The target is subunit C of NADH-quinone oxidoreductase from Aquificota, part of respiratory complex I; the sequence may be a single domain of it. The binder is a minibinder of 91 residues.

Target sequence: MVAMADWLDEVKSRLGEAVLDEVEFRGENTLVLDRGSLPHSLEVLKEEFGFNSLVDLCGLDTGEDQDPRFYVVYHLRNLDTKAQLRVKVGLNEGEKVPSACEVWAGANWMEREAYDMFGIEFEGHPDLTRLYLADDFPGHPLRKDYPTEGYDFEE
Starting binder sequence: MFELNLLEEEDKKILQIIYYDKNGEPYATELTVDRLDEMSLDPRRFAFNLGKMKRLFREAAKDDGLEEEVDEYMEKAYNIMKEEREKFRKQ

A model of the two together, with the target as the first chain:
């Protein structure tokens, strides 16, 4: 007998057209959300559905020939019910993702990490600077087109 | 205020680390502690991930003056992960 997650159906209904796709894998639910309405969607998830914890925020490069090439992946937890939800937002080179800092203060550092490693820009972030790599480090090392030998320090 | 919780989920065990600031805002992260391939339990990868989380928690705790408590709780988290790694390798 497989239990259905009633809260997930309510989330999808509430977010409506902002939900572009849904995937379930190994009991984990992922919603692909529209980038343009993201601030509202994330606020609804926190305030109306109790996802008060942003457990992780990370970048993903699916490849130079993919559309969308990049994703930002949000791992959400309702600390009261223990419910877990993954959110993905797609983007391509030159596009920006609205910052989640107004929804979860913890997004600040995590968005800096994604920027540092992938070059993903977060619109509205209060201080989007590199977190791990030096300001003059060339490029973004987790991109698929970054040279594999190329932690090439002679450049 | 820090919490360390070991959560059992369907196919994995998770160490949940939560810091509540003075306003009650939670800063949480979750680290898988078993059901990972052996590379996920590599001590060097583990130390890197914990160091990353320590930096994030220290920034969150900075205004509250609790950075030293972050260091203490990260040491506790490291010891839990070390114990879980040993249990996994004995299976």
């Amino acid at each position: 007998m497989v239990a259905m997650a009633d809260w997930l159906d309510e989330v999808k209904s509430r977010l409506g057209e902002a939900v572009l796709d849904e995937v379930e894998f190994r009991g984990e639910n992922t919603l692909v959300l529209d980038r343009g309405s993201l601030p509202h969607s994330l606020e609804v998830l926190k305030e109306e559905f109790g996802f008060n914890s942003l457990v992780d925020l990370c970048g993903l490069d699916t490849g130079e020939d993919q559309d969308p090439r990049f994703y930002v992946v949000y791992h959400l937890r309702n600390l009261d019910t223990k419910a877990q939800l993954r959110v993905k937002v797609g983007l391509n080179e030159g596009e920006k993702v609205p910052s989640a800092c107004e929804v979860w203060a913890g997004a600040n550092w995590m968005e800096r990490e994604a920027y540092d490693m992938f070059g993903i820009e977060f619109e509205g972030h209060p201080d989007l600077t590199r977190l791990y790599l030096a300001d003059d480090f060339p490029g973004h090392p987790l991109r698929k087109d970054y040279p594999t030998e190329g932690y090439d320090f002679e450049e | 205020m820090f919490e360390l919780n070991l959560l059992e989920e369907e196919d994995k065990k998770i160490l949940q680390i939560i810091y509540y600031d003075k306003n009650g805002e939670p800063y949480a992260t979750e680290l898988t502690v078993d059901r990972l391939d052996e590379m996920s339990l590599d001590p060097r990868r583990f130390a890197f991930n914990l160091g990353k989380m320590k930096r994030l928690f220290r920034e969150a705790a900075k205004d509250d003056g609790l950075e030293e408590e972050v260091d203490e709780y990260m040491e506790k988290a490291y010891n839990i992960m070390k114990e879980e790694r040993e249990k996994f390798r004995k299976q």

The target site is mixed. Arg26, Lys46, Arg77 and Lys82 supply positive charge, and Glu28, Asp56 and Glu113 negative charge. Between them lie the nonpolar or aromatic surfaces of Val55, Leu79, Ala105, Gly106, Trp109, Met110 and Tyr132. The starting binder meets this site with three strands and its first helix. On the strands, binder Glu9 and Glu30 pair with Arg77, Lys12 with Glu28 and Glu25 with Lys46, while Tyr27 covers Ala105 and Gly106. On the helix, Lys52 pairs with Glu113, and Arg55, Leu56 and Glu59 lie against Trp109.

Structures and outcomes alike are computed, not measured: the effect of each sequence change is inferred from how a structure prediction model scores the interface.

### Variant 1: E3K + K52R + D64E

If E3K + K52R + D64E goes ahead, the starting design is predicted to be outperformed as a binder of the target. All three mutations carry forward in the new current lead. Binder residues 3 and 64 have no steady target contact before or after. On helix 1, Lys52 pairs only with Glu113, whereas Arg52 pairs with both Asp56 and Glu113 and hydrogen-bonds to the backbone of Leu57. Arginine's larger charged group probably suits this acidic patch, although Glu25 loses its salt bridge with Lys46 and the mutations are not separated.

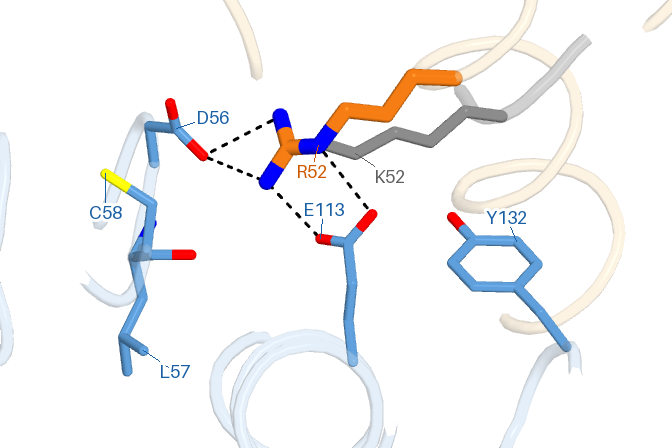
Close-up of K52R with target residues Asp56, Leu57, Cys58, Glu113 and Tyr132; the old side chain is gray, the new one orange and the target's residues blue. Here and below, any dashes link polar atoms that lie close in one sampled model; some don't hold up in repeat predictions, and the text doesn't count them.

### Variant 2: E30R + L36Q + R52E

As a result of E30R + L36Q + R52E, predicted affinity toward the target is lost, and by a large margin; the current lead stands. In the lead, Glu30 on strand 3 pairs with Arg77 and rests on Val55, Leu36 in the following loop covers Arg26, and Arg52 holds Asp56 and Glu113. The variant's placement is too uncertain for new contacts to be read. A likely reason is charge: Arg30 would face Arg77, and Glu52 would face two acids. The share of each mutation remains unknown.

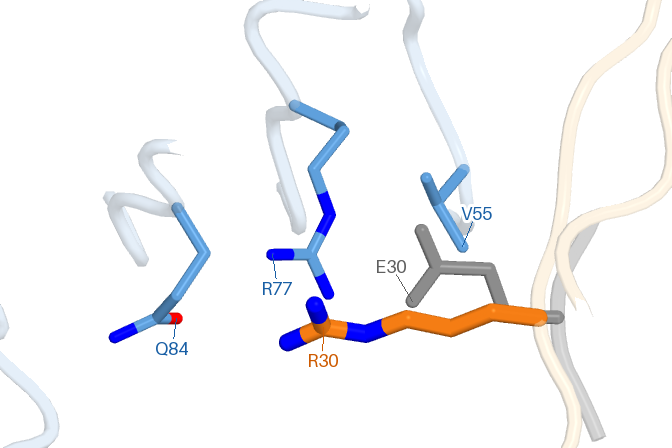
Close-up of E30R, with the variant laid onto the earlier design's pose, and target residues Val55, Arg77 and Gln84.

### Variant 3: Q16V + Y27L + R55F

Entry for Q16V + Y27L + R55F; relative to the current lead, predicted binding deteriorates severely, and none of the three is kept. Gln16 on strand 2 makes only slight contact with Arg77 and Leu79, Tyr27 on strand 3 lies over Ala105 and Gly106, and Arg55 on helix 1 rests against Tyr132. The model does not settle on a position for the variant. All three replacements are nonpolar, so lost polarity may contribute, but the trial cannot say at which position.

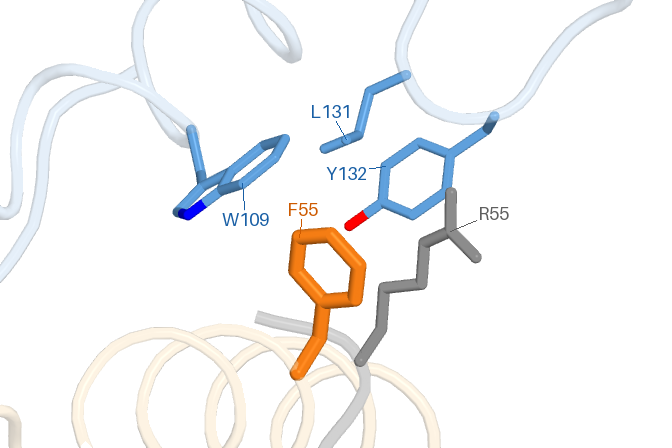
Close-up of R55F with target residues Trp109, Leu131 and Tyr132.

### Variant 4: I14D + A28I + T29K

If I14D + A28I + T29K goes ahead, the current lead is predicted to remain much the better binder of the target, so it is retained. Ile14 on strand 2 only grazes Arg77. On strand 3, Ala28 lightly touches Ser53, Leu54 and Val55, and the Thr29 side chain hydrogen-bonds to the backbone of Val55. The variant's own contacts cannot be trusted. Isoleucine and lysine are both bulkier than the residues they replace, so crowding along strand 3 is a plausible cause, though not an isolated one.

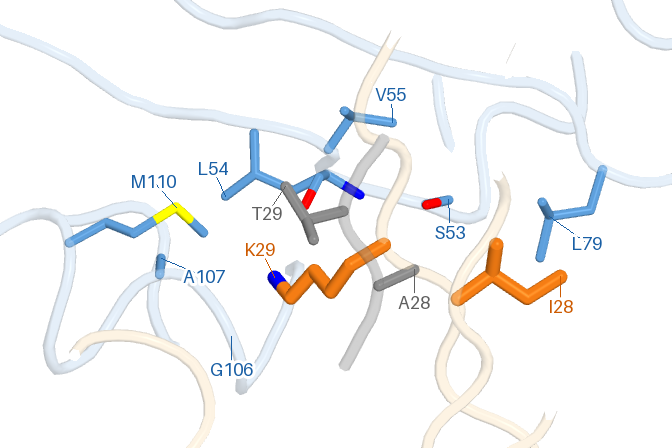
Close-up of A28I and T29K, with the variant laid onto the earlier design's pose, and target residues Ser53, Leu54, Val55, Leu79, Gly106, Ala107 and Met110.

### Variant 5: E30M + A60F

As a result of E30M + A60F, predicted affinity toward the target is lost, again heavily, and the current lead is unchanged. Glu30 contributes a salt bridge with Arg77 and contact with Val55; Ala60, on helix 1, has no steady target contact. No dependable arrangement emerges for the variant. Methionine could still offer a nonpolar surface to Val55, but it has no charge with which to answer Arg77, which may explain part of the loss. Phe60 could also be responsible.

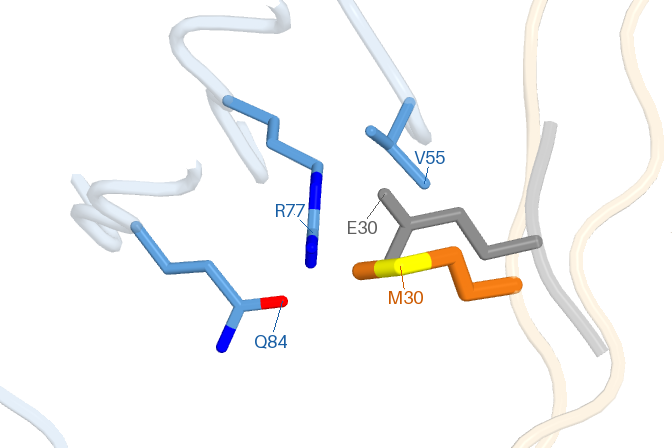
Close-up of E30M with target residues Val55, Arg77 and Gln84.

### Variant 6: A28L + R52L

Entry for A28L + R52L; relative to the current lead, predicted binding deteriorates by a wide margin, and both mutations are dropped. Ala28 sits lightly against Ser53, Leu54 and Val55, while Arg52 bridges Asp56 and Glu113. The variant's pose is unreliable, so its replacement contacts stay unknown. Leucine at 52 cannot form salt bridges with the two acids, a probable contributor, while the larger side chain at 28 may add to the problem.

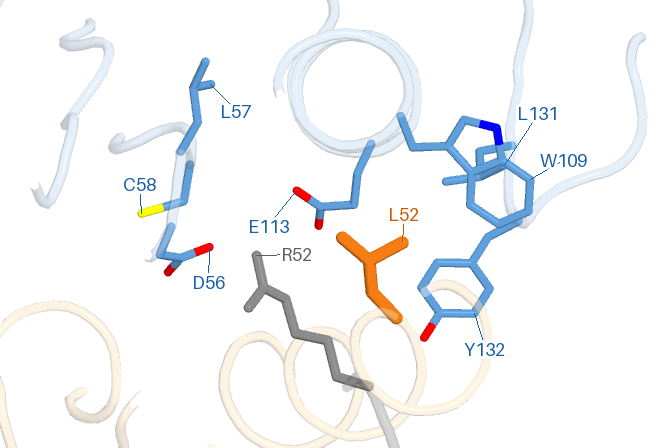
Close-up of R52L with target residues Asp56, Leu57, Cys58, Trp109, Glu113, Leu131 and Tyr132.

### Variant 7: K12L + L36A + L56A

If K12L + L36A + L56A goes ahead, the current lead is predicted to stay far ahead as the better binder of the target, and it is kept. Lys12 on strand 2 pairs with Glu28, Leu36 covers Arg26 from its loop, and Leu56 on helix 1 fills space against Trp109 and Met110. The model gives no trustworthy view of what replaces these contacts. The changes remove one charge and trim two nonpolar side chains, which probably weakens the interface, but their separate costs are not resolved.

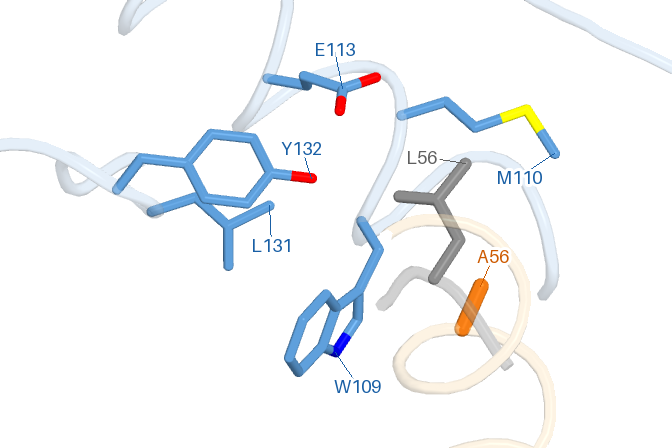
Close-up of L56A with target residues Trp109, Met110, Glu113, Leu131 and Tyr132.

### Variant 8: Y27F + R52E

As a result of Y27F + R52E, predicted affinity toward the target is lost to a large degree, leaving the current lead in place. Tyr27 lies over Ala105 and Gly106, and Arg52 serves Asp56, Glu113 and the Leu57 backbone. The variant cannot be positioned with confidence. Phenylalanine keeps the aromatic ring, so the charge reversal at 52, which sets Glu against two target acids, is the likelier cause; the pairing leaves this unproven.

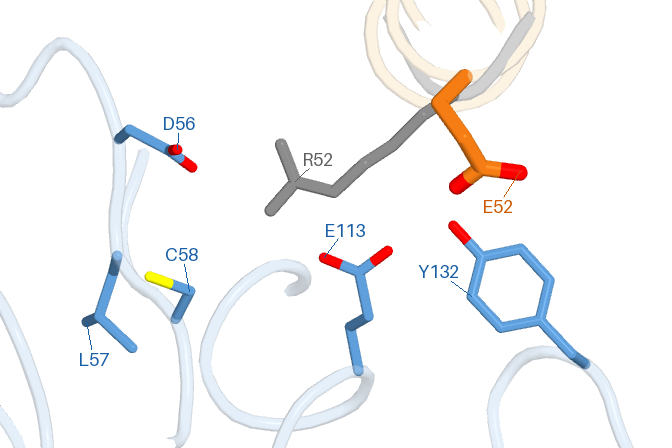
Close-up of R52E, with the variant laid onto the earlier design's pose, and target residues Asp56, Leu57, Cys58, Glu113 and Tyr132.

### Variant 9: E25I + R55V

Entry for E25I + R55V; relative to the current lead, predicted binding deteriorates, and neither mutation is adopted. Here the contacts can be read. Glu25 on strand 3 touches Ala105 in the lead, and Ile25 has no steady contact. Arg55 rests on Tyr132, whereas Val55 of the binder shifts to Trp109. The smaller valine may not replace what arginine offers at Tyr132, but the loss at 25 is an equally open explanation.

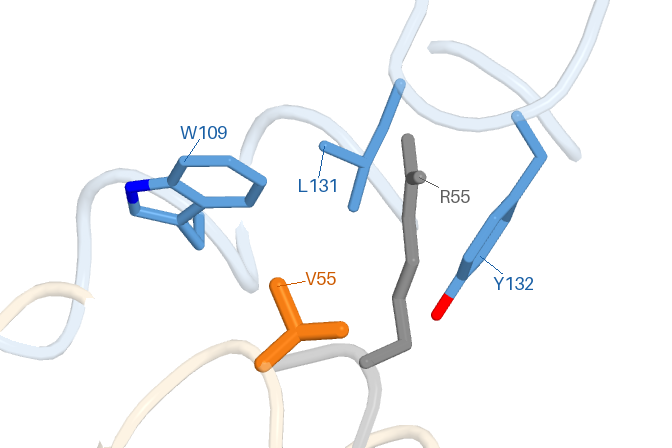
Close-up of R55V with target residues Trp109, Leu131 and Tyr132.

### Variant 10: A28F + T29V + R52N

If A28F + T29V + R52N goes ahead, the current lead is predicted to remain the better binder of the target by far, and nothing is carried forward. Ala28 makes light contact around target Val55, the Thr29 side chain hydrogen-bonds to that residue's backbone, and Arg52 holds Asp56 and Glu113. The new interface is too poorly defined to describe. Asparagine is polar but uncharged, so the missing positive charge at 52 is one likely factor among three changes.

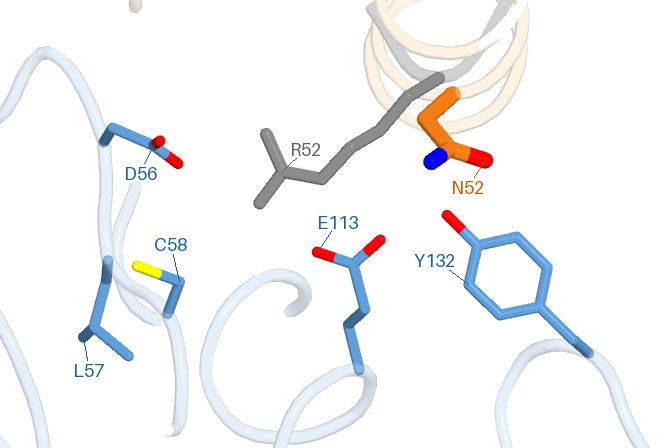
Close-up of R52N, with the variant laid onto the earlier design's pose, and target residues Asp56, Leu57, Cys58, Glu113 and Tyr132.

### Variant 11: R44E

As a result of R44E, predicted affinity toward the target is gained, and Glu44 enters the current lead. The mutation stands alone, so the credit is its own. Yet residue 44, on helix 1, has no steady target contact as either arginine or glutamate, and the contacts do not explain the gain.

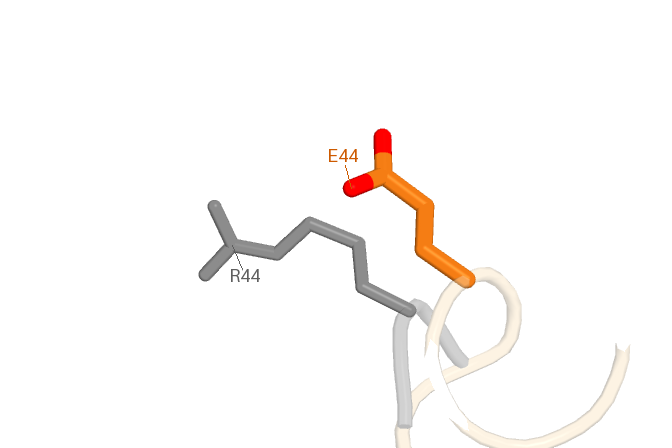
Close-up of R44E, with no target residue close enough to be drawn.

### Variant 12: N5D + A60Y

Entry for N5D + A60Y; relative to the current lead, predicted binding improves, and both mutations carry forward. Neither position touches the target steadily beforehand. Asp5 on strand 1 now forms a salt bridge with Lys82, and Tyr60 on helix 1 lies against Gly106 and hydrogen-bonds to its backbone. Gln16 also gains a hydrogen bond to Lys82. Opposite charge at 5 and a polar aromatic side chain at 60 both plausibly help, in unknown proportion.

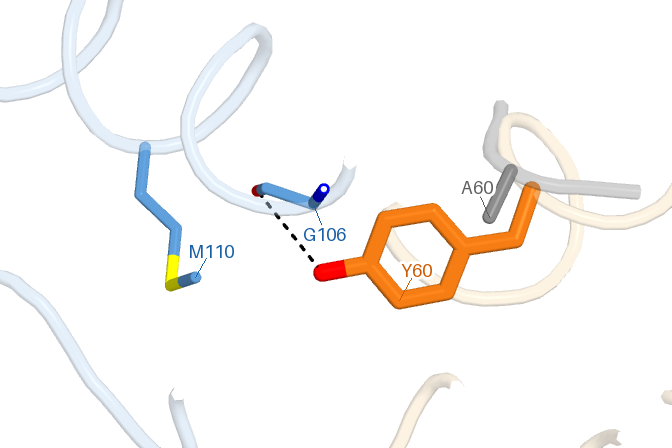
Close-up of A60Y with target residues Gly106 and Met110.

### Variant 13: I17V + E59L

If I17V + E59L goes ahead, the current lead is predicted to be matched, but not surpassed, as a binder of the target, so it is retained. Residue 17 on strand 2 lacks steady contact either way. On helix 1, Leu59 rests on Trp109 just as Glu59 does, which may explain the small effect. Tyr60 loses its hydrogen bond to the Gly106 backbone.

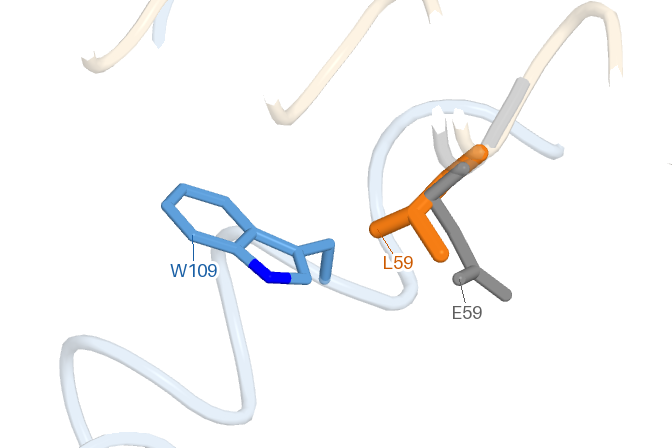
Close-up of E59L with target residue Trp109.

### Variant 14: E9Q + F57L

As a result of E9Q + F57L, predicted affinity toward the target is gained, and both mutations join the current lead. Neither Glu9 on strand 1 nor Phe57 on helix 1 has a steady target contact in the lead, and their replacements have none. The visible gains lie elsewhere: Arg52 hydrogen-bonds to the Leu57 backbone of the target, and Arg55 packs against Trp109. An indirect effect on helix 1 is possible, but the contacts do not establish it.

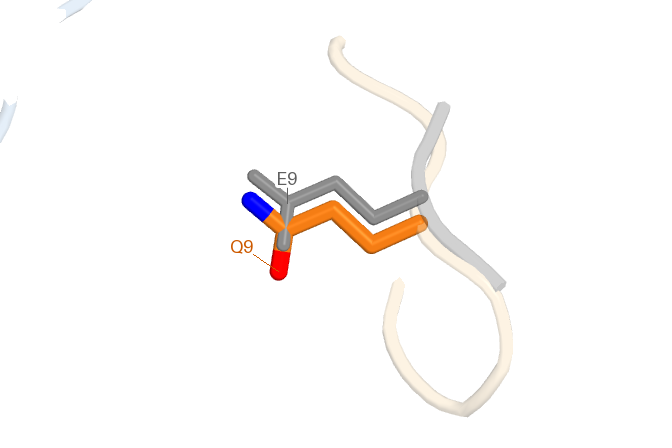
Close-up of E9Q, with no target residue close enough to be drawn.

### Variant 15: L7I + F48Y

Entry for L7I + F48Y; relative to the current lead, predicted binding persists essentially unchanged, and the lead is kept. Ile7 on strand 1 rests on Lys82 as Leu7 does, in keeping with their similar size and polarity. On helix 1, Phe48 has no steady contact, and Tyr48 adds only a faint one with Glu113.

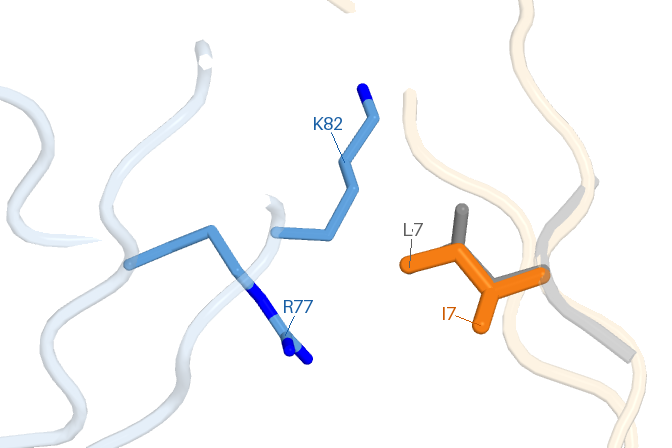
Close-up of L7I with target residues Arg77 and Lys82.

### Variant 16: Q16E + Y27H + R85L

If Q16E + Y27H + R85L goes ahead, the current lead is predicted to remain the better binder of the target, and no mutation is accepted. Glu16 gains salt bridges with Arg77 and Lys82 where Gln16 has a hydrogen bond to Lys82. However, His27 loses the contact with Ala105 and Gly106, and Arg55 loses Tyr132. Residue 85 on helix 2 touches nothing steadily. The lost packing may outweigh the added charge pairs, though the mutations are not separated.

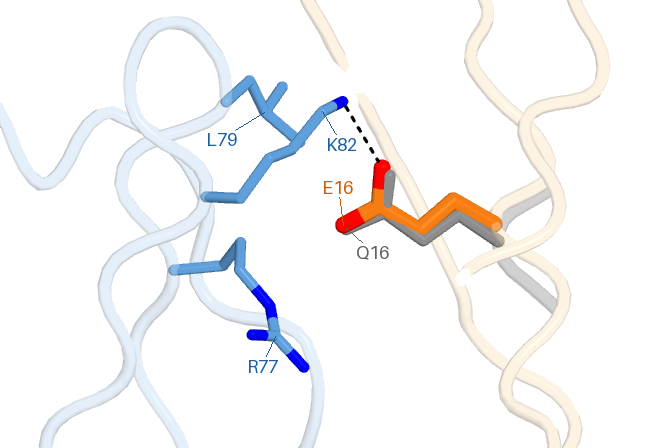
Close-up of Q16E with target residues Arg77, Leu79 and Lys82.

### The final design

The overall best is the lead from variant 14, carrying E3K + N5D + E9Q + R44E + K52R + F57L + A60Y + D64E. It is predicted to be far better than the starting design, with a confidently modelled interface.

Final binder sequence: MFKLDLLEQEDKKILQIIYYDKNGEPYATELTVDRLDEMSLDPERFAFNLGRMKRLLREYAKDEGLEEEVDEYMEKAYNIMKEEREKFRKQ

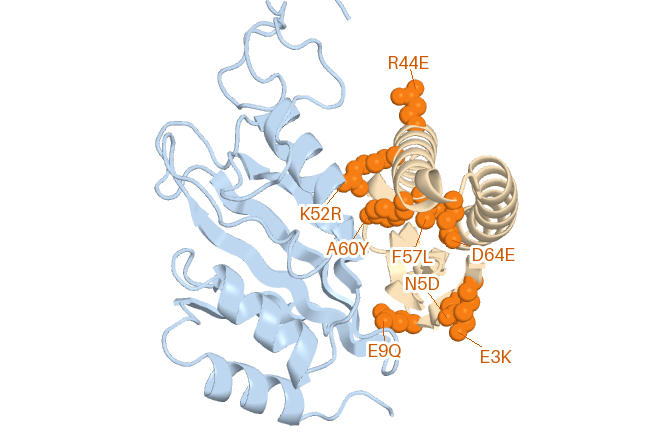
The whole final complex, with the target pale blue, the binder pale orange and the side chains that differ from the start as orange spheres.

### What this target wants from a binder

The predictions favor a binder that matches the site's charges. Position 52 calls for arginine, facing Asp56 and Glu113: glutamate, leucine and asparagine all accompany large losses there, though always beside other mutations. Glutamate at 30 suits Arg77 and Val55, and aspartate at 5 reaches Lys82. Lysine at 12 answers Glu28. At 16, glutamine is the safer choice, since even glutamate's extra salt bridges come with a weaker prediction.

The nonpolar surfaces need fitted partners. Tyrosine at 27 covers Ala105 and Gly106; leucine, phenylalanine and histidine all appear in weaker variants. Leucine at 56 serves Trp109 and Met110, and leucine at 36 covers Arg26. Arginine at 55 spans Trp109 and Tyr132. Tyrosine is favored at 60, while phenylalanine there is tested only beside E30M. Positions 7 and 59 appear more tolerant.

The main things to avoid are like charges facing each other, loss of charge at 30 or 52, and bulk at 28, where alanine is favored. Threonine at 29 is also best left alone. Most of these cautions rest on combined mutations and remain provisional. R44E, the one mutation tested alone, is a reminder that a predicted gain can arise without any visible contact.